A lysine on one of the target's helices stands out at this site, with a tyrosine beside it and, further along the surface, two aspartates and the valine that ends the chain. The target is an RNA polymerase sigma-70 region 4 domain-containing protein from Alphaproteobacteria, and the binder is a nanobody. All structures and binding effects described here come from calculation, and none was measured at the bench.

Target: MEQSASGPEQERNAAIYVAVMDGATFGQLAEKYGISRVRVKKAYAREREKAWEARRRGESSYRDRPFPADV

Starting nanobody: QVQLQESGGGLVQAGGSLRLSCAASGRTLSINVTGWFRQAPGKEREFVAAINLITGRTKYVDSVKGRFTISRDNSKNTVYLEMNSLKPEDTAVYYCGAQPAGRRGGSDESYYDYWGQGTQVTVSS

Co-folded model of the target and the binder:
């Protein structure tokens, strides 16, 4: 059973997902947040699964955004 | 939750150089983009440059390309605007702003949640 992330951790993980979708690498995010690249990869995978499940429920997800960020 | 402070403004002769700094404090891990905007007397505030603090990707308004360089030092939570070959039309108050994650436009001032108080740059001919 996977434990829910705390409020600050949930915020970080959502930001990791968004940043990867905008072109950040796991290494860059590991450096930014002071956590291992493995933990960044796990956070990304978990958030991706949440986005997939939201899409299946008919809710918006970050993956449905129409354009990449300009910076 | 994030405070921004500009510094480095001043009076300089045309053709000269200045480096502006934007120091961030507070919840600095919550911001992903820092940008510079400027406002000249009698004009609307305009975009100058922005940088993605994670990827290092940058964007500039056309009028400053080749003359201005935006850069970051994440260990100091500081973003710089190095301004070279300054012209009288660069005279303005320069503001730094910052965006949280998930915003899509570095040049769109409405996406910036945090702002500094501004620093005056005056370029004399």

Numbering runs sequentially along each chain, not by an antibody scheme. That lysine, Lys32, meets the binder's CDR1 and CDR2. CDR2 also reaches the target's Val71, while CDR3 lies by its Asp22 and Asp70. Each round is compared with the baseline, the best design so far.

The first round swaps leucine 29 to aspartate in CDR1 and proline 100 to leucine in CDR3. Predicted binding is greatly reduced. The binder's Leu29 packs against target Lys32 and Tyr33, which a short, charged side chain probably does poorly. Pro100 has no steady contact but may shape its loop. The variant has no reliable pose.

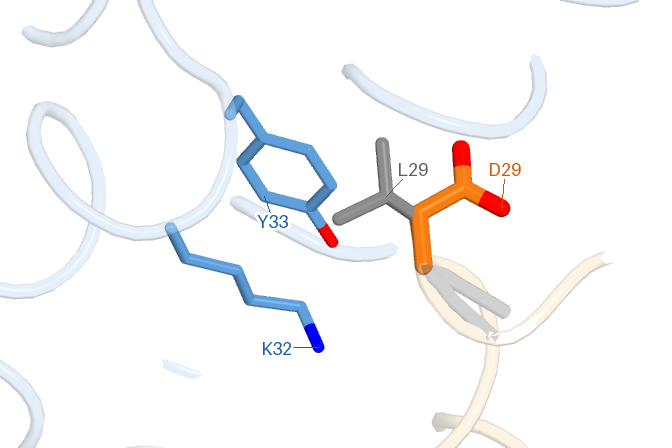
Leucine 29 to aspartate, overlaid on the earlier pose by Lys32 and Tyr33, with the old side chain gray, the new one orange and target residues blue. In every panel, a dashed line is a polar contact in that particular model; the text goes by what most predictions agree on, which may be fewer bonds.

Isoleucine 54 to leucine in CDR2, with glycine 105 to isoleucine in CDR3, gives a much poorer predicted binder. Ile54 nestles against the target's Gln28, Leu29 and Lys32, and Gly105 grazes its Asp70. Altered branching or added bulk could be responsible, but the complex is too uncertain to say.

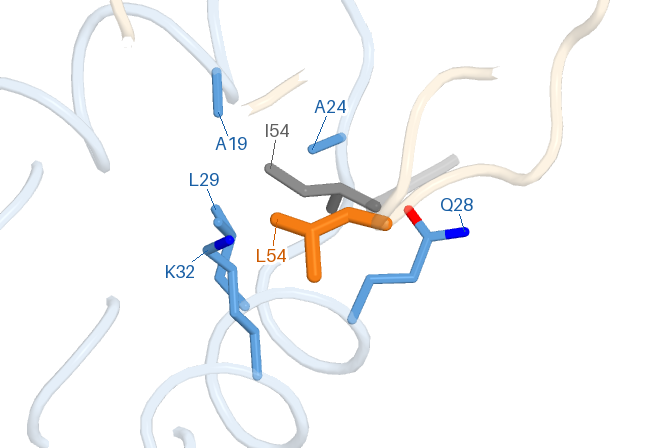
Isoleucine 54 to leucine, overlaid near target Gln28, Leu29 and Lys32.

Next come leucine 29 to tryptophan and, in CDR3, arginine 104 to tryptophan. The result is far inferior by the score, with no dependable placement. Arg104's salt bridge to target Asp22 cannot survive the swap, and either large ring may be hard to accommodate.

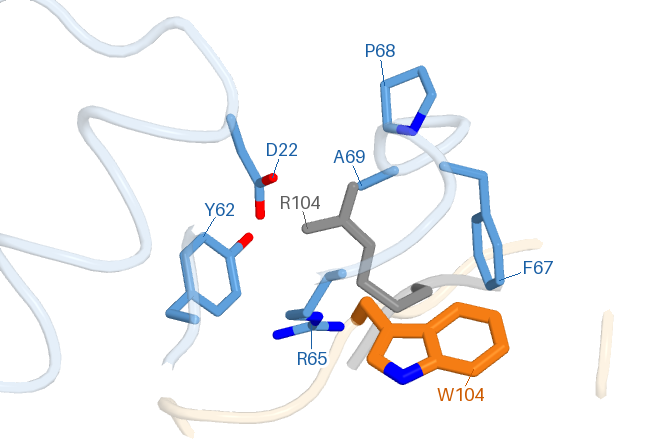
Arginine 104 to tryptophan, overlaid near target Asp22, Arg65 and Phe67.

With arginine 104 to serine and serine 107 to leucine, both in CDR3, predicted binding is improved. Arg104 pairs with target Asp22 and packs on Phe67, but sits near the like charge of Arg65. Serine hydrogen-bonds to Asp22, presumably without that repulsion. Leu107 packs against target Asp70, which Ser107 only brushes. The backbone hydrogen bond to Asp70 passes from binder position 104 to Gly105, though Lys59 loses its salt bridge there. Both swaps enter the baseline.

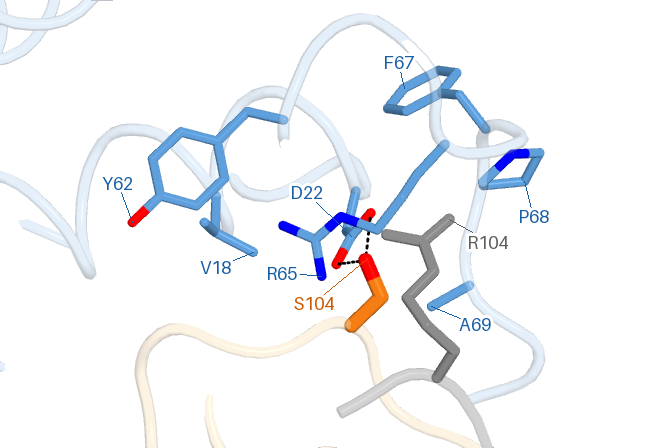
Arginine 104 to serine, with target Asp22, Arg65 and Phe67.

Glycine 102 to tyrosine and leucine 107 to arginine, again in CDR3, leave predicted binding sharply reduced. Tyr102 merely skims target Val18. Arg107 might be expected to pair with target Asp70, yet finds no steady partner, and both the leucine's packing and Gly105's backbone bond disappear.

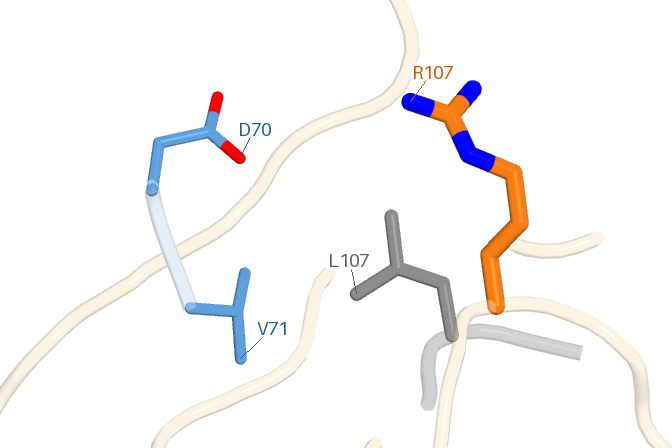
Leucine 107 to arginine, with target Asp70 and Val71.

Alanine 50 to isoleucine in CDR2, together with serine 104 to phenylalanine, makes a far poorer predicted binder. Phe104 trades the hydrogen bond for packing on the target's Val18, Met21, Asp22 and Arg65. However, the pose shifts, Ile50 lacks alanine's contact with target Val71, and the binder's Asn52 and Gly105 lose their hydrogen bonds to the target's tail. The new packing seems not to repay those losses.

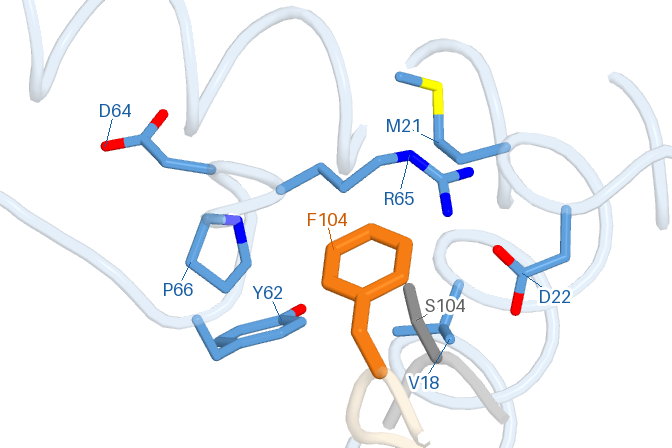
Serine 104 to phenylalanine, with target Val18, Met21, Asp22 and Arg65.

The next round takes leucine 29 to proline and, in CDR2, arginine 57 to proline. It is markedly inferior by the score. The original residues rest on target Lys32 and Tyr33 and on Val71, respectively. Proline restricts the backbone and could distort either loop, and no convincing pose emerges.

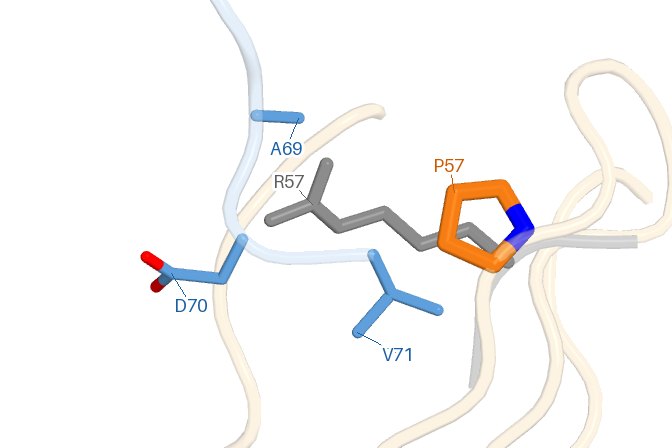
Arginine 57 to proline, overlaid near target Asp70 and Val71.

Isoleucine 51 to methionine in CDR2 is paired with glycine 105 to methionine, and predicted binding is heavily reduced. Ile51 hardly meets target Val71, whereas Gly105 bonds backbone to backbone with Asp70. That approach may need glycine's flexibility, although the uncertain pose leaves this open.

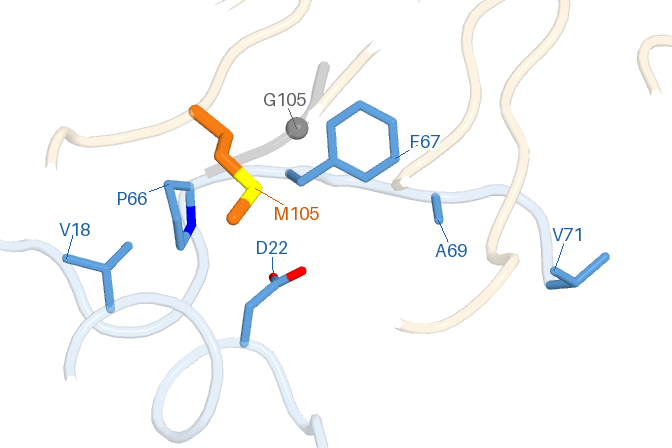
Glycine 105 to methionine, with target Asp22, Phe67 and Val71.

Leucine 29 to phenylalanine, with glycine 106 to phenylalanine in CDR3, yields a much poorer predicted binder. Position 29 stays hydrophobic but changes shape, and a ring replaces a glycine lying just beside target Asp70 and Val71. Crowding is plausible, but the binder cannot be placed reliably.

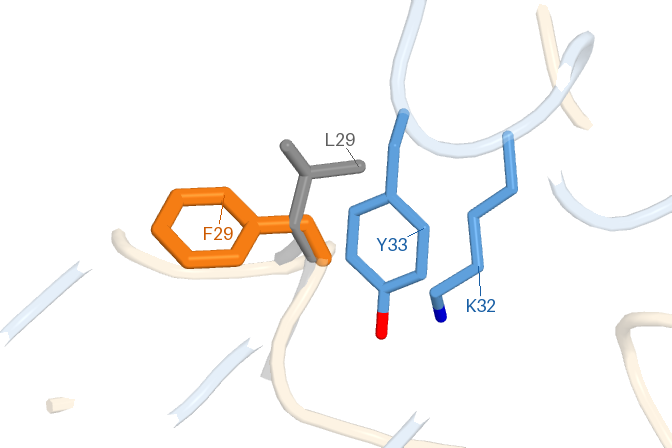
Leucine 29 to phenylalanine, overlaid by target Lys32 and Tyr33.

In CDR1, leucine 29 to arginine and asparagine 32 to serine prove far inferior by the score. Arginine would bring positive charge near target Lys32, and serine may be too short to keep the asparagine's hydrogen bond to it. Again the pose is unresolved.

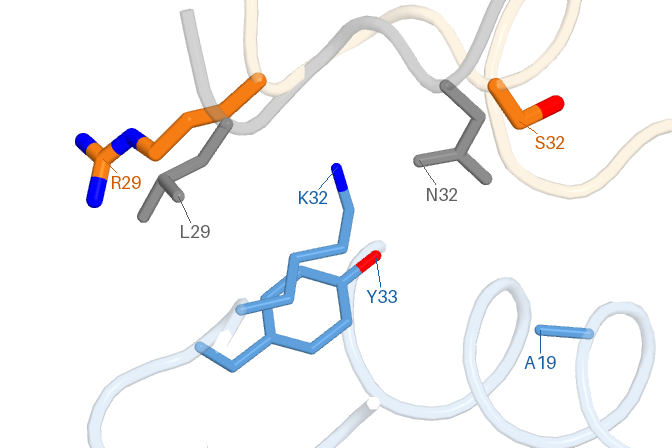
Leucine 29 to arginine and asparagine 32 to serine, with target Lys32 and Tyr33.

Also in CDR1 are asparagine 32 to aspartate and valine 33 to arginine. Predicted binding is improved. The binder's Asp32 turns a hydrogen bond with target Lys32 into a salt bridge. Where valine only grazes target Val71, Arg33 packs on it, hydrogen-bonds to its backbone and forms a salt bridge with Asp22. The binder's Ser104 and Gly105 lose their hydrogen bonds, but the matched charges apparently outweigh this. The pair joins the baseline, with the credit shared.

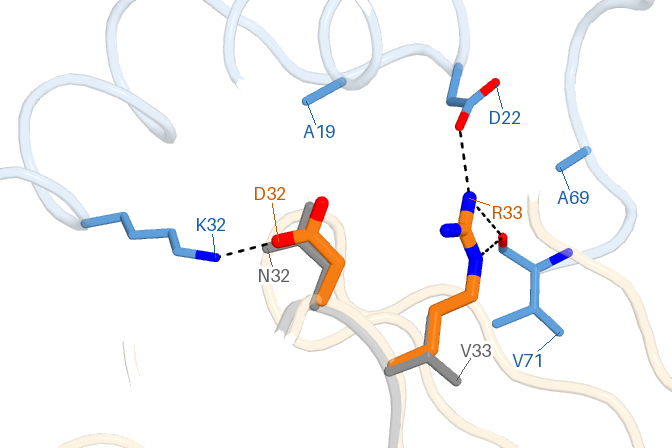
Valine 33 to arginine and asparagine 32 to aspartate, with target Asp22, Lys32 and Val71.

Arginine 33 to glycine with isoleucine 54 to valine is a far poorer predicted binder. Glycine keeps none of the arginine's contacts, and the binder's Asn52 comes away from target Val71. The shorter Val54 still touches the target's Gln28 and Leu29 but no longer reaches Lys32.

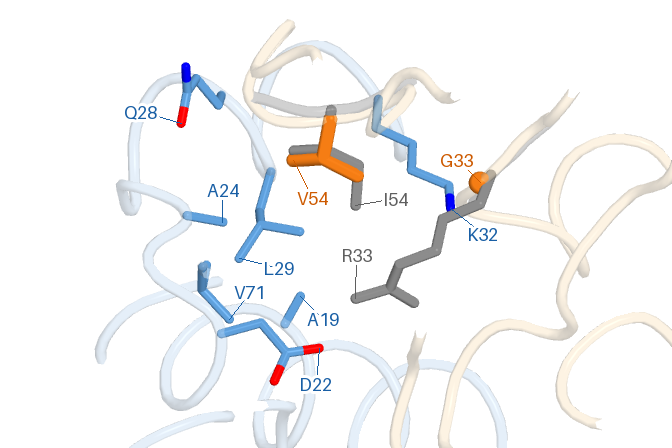
Isoleucine 54 to valine and arginine 33 to glycine, with target Asp22, Gln28, Leu29, Lys32 and Val71.

When aspartate 32 to proline accompanies isoleucine 54 to leucine, predicted binding is greatly reduced and no trustworthy pose remains. Proline cannot form the salt bridge to target Lys32, and leucine may fit differently against that same lysine.

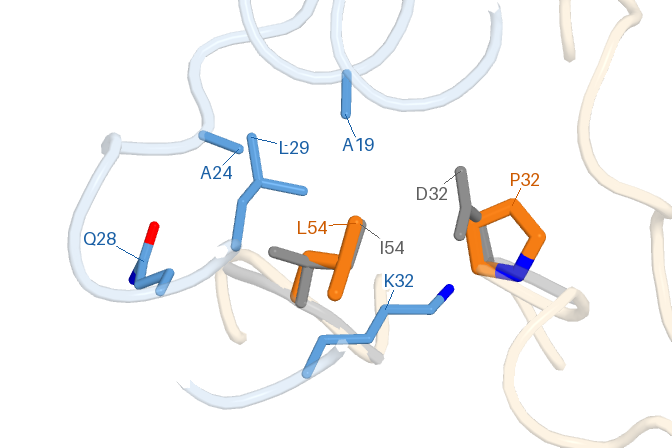
Isoleucine 54 to leucine and aspartate 32 to proline, overlaid near target Gln28, Leu29 and Lys32.

Leucine 29 to glycine and leucine 107 to tyrosine come out far inferior by the score. Gly29 retains the backbone hydrogen bond to target Lys32 but loses the packing on Lys32 and Tyr33, suggesting that the side chain matters too. Tyr107 has no steady contact, and the binder's Arg33 and Asn52 loosen their hold on target Val71.

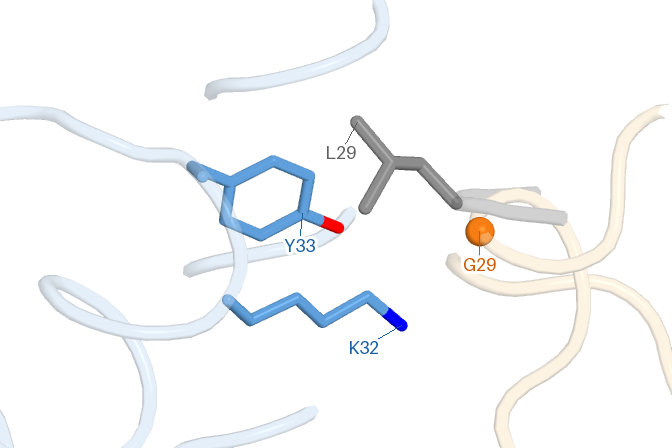
Leucine 29 to glycine, with target Lys32 and Tyr33.

Lysine 59 to tyrosine in CDR2, with leucine 107 to glutamine, gives a poorer predicted binder. Lys59's faint touch on target Val71 and Leu107's packing on Asp70 both go unreplaced. The pose shifts, taking the binder's Arg33 and Asn52 off Val71.

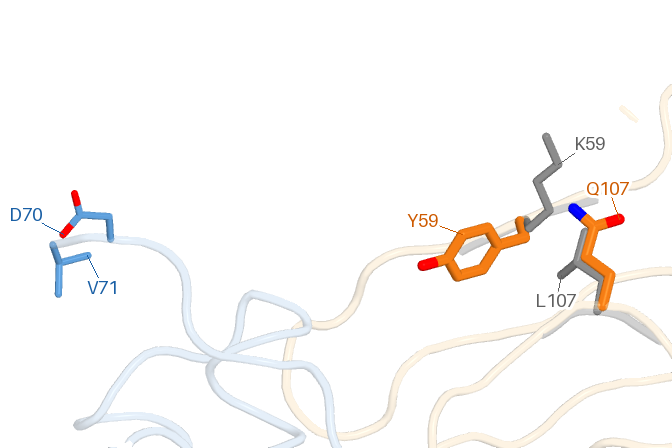
Leucine 107 to glutamine and lysine 59 to tyrosine, with target Asp70 and Val71.

With arginine 33 to phenylalanine and isoleucine 54 to threonine, predicted binding is sharply reduced. Phenylalanine has no charge for target Asp22, and threonine offers less hydrophobic surface to the target's Gln28, Leu29 and Lys32. Without a credible pose, both explanations are tentative.

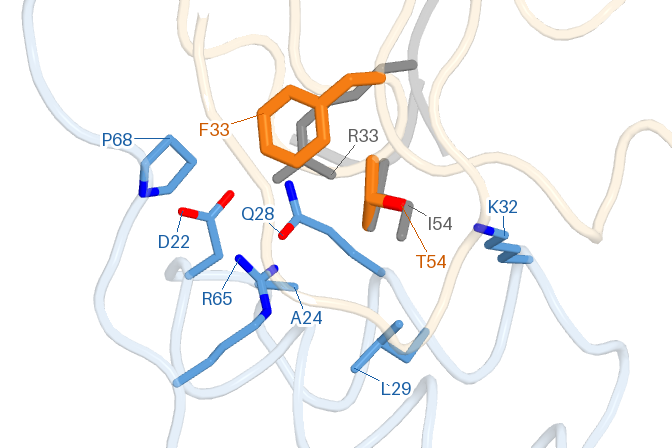
Isoleucine 54 to threonine and arginine 33 to phenylalanine, with target Asp22, Gln28, Leu29 and Lys32.

The best design overall therefore carries Asp32, Arg33, Ser104 and Leu107. It is a far better predicted binder than the start, and its interface is modelled with confidence.

Final nanobody: QVQLQESGGGLVQAGGSLRLSCAASGRTLSIDRTGWFRQAPGKEREFVAAINLITGRTKYVDSVKGRFTISRDNSKNTVYLEMNSLKPEDTAVYYCGAQPAGRSGGLDESYYDYWGQGTQVTVSS

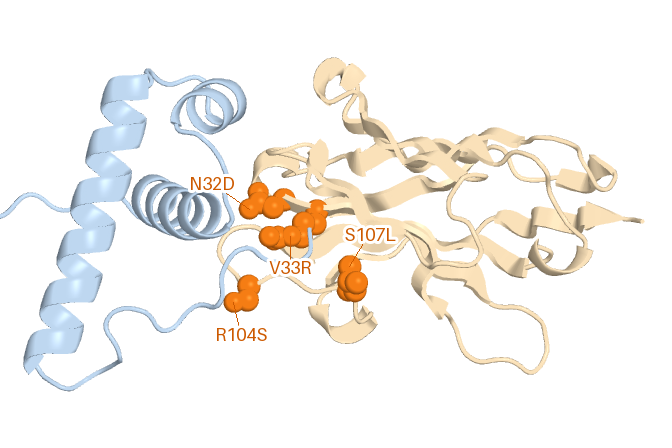
The final complex, with the target pale blue, the binder pale orange and the changed side chains as orange spheres.

The predictions favor matched charges in CDR1: an aspartate at binder position 32 for target Lys32, and an arginine at 33 spanning target Asp22 and Val71. Around them they favor well-fitted aliphatic side chains, with the binder's Leu29 on target Lys32 and Tyr33, Ile54 on target Gln28, Leu29 and Lys32, and Leu107 on target Asp70. The binder's Ala50 and Asn52 support target Val71, Thr55 rests on target Ala24, and a small serine is preferred at 104.

They disfavor prolines at the contacting positions tried, bulk in place of the CDR3 glycines, and replacements for the binder's Leu29, Arg33, Ile54 or Leu107. Since every swap came with a partner, these preferences are inferred from pairs and are not established for any single position.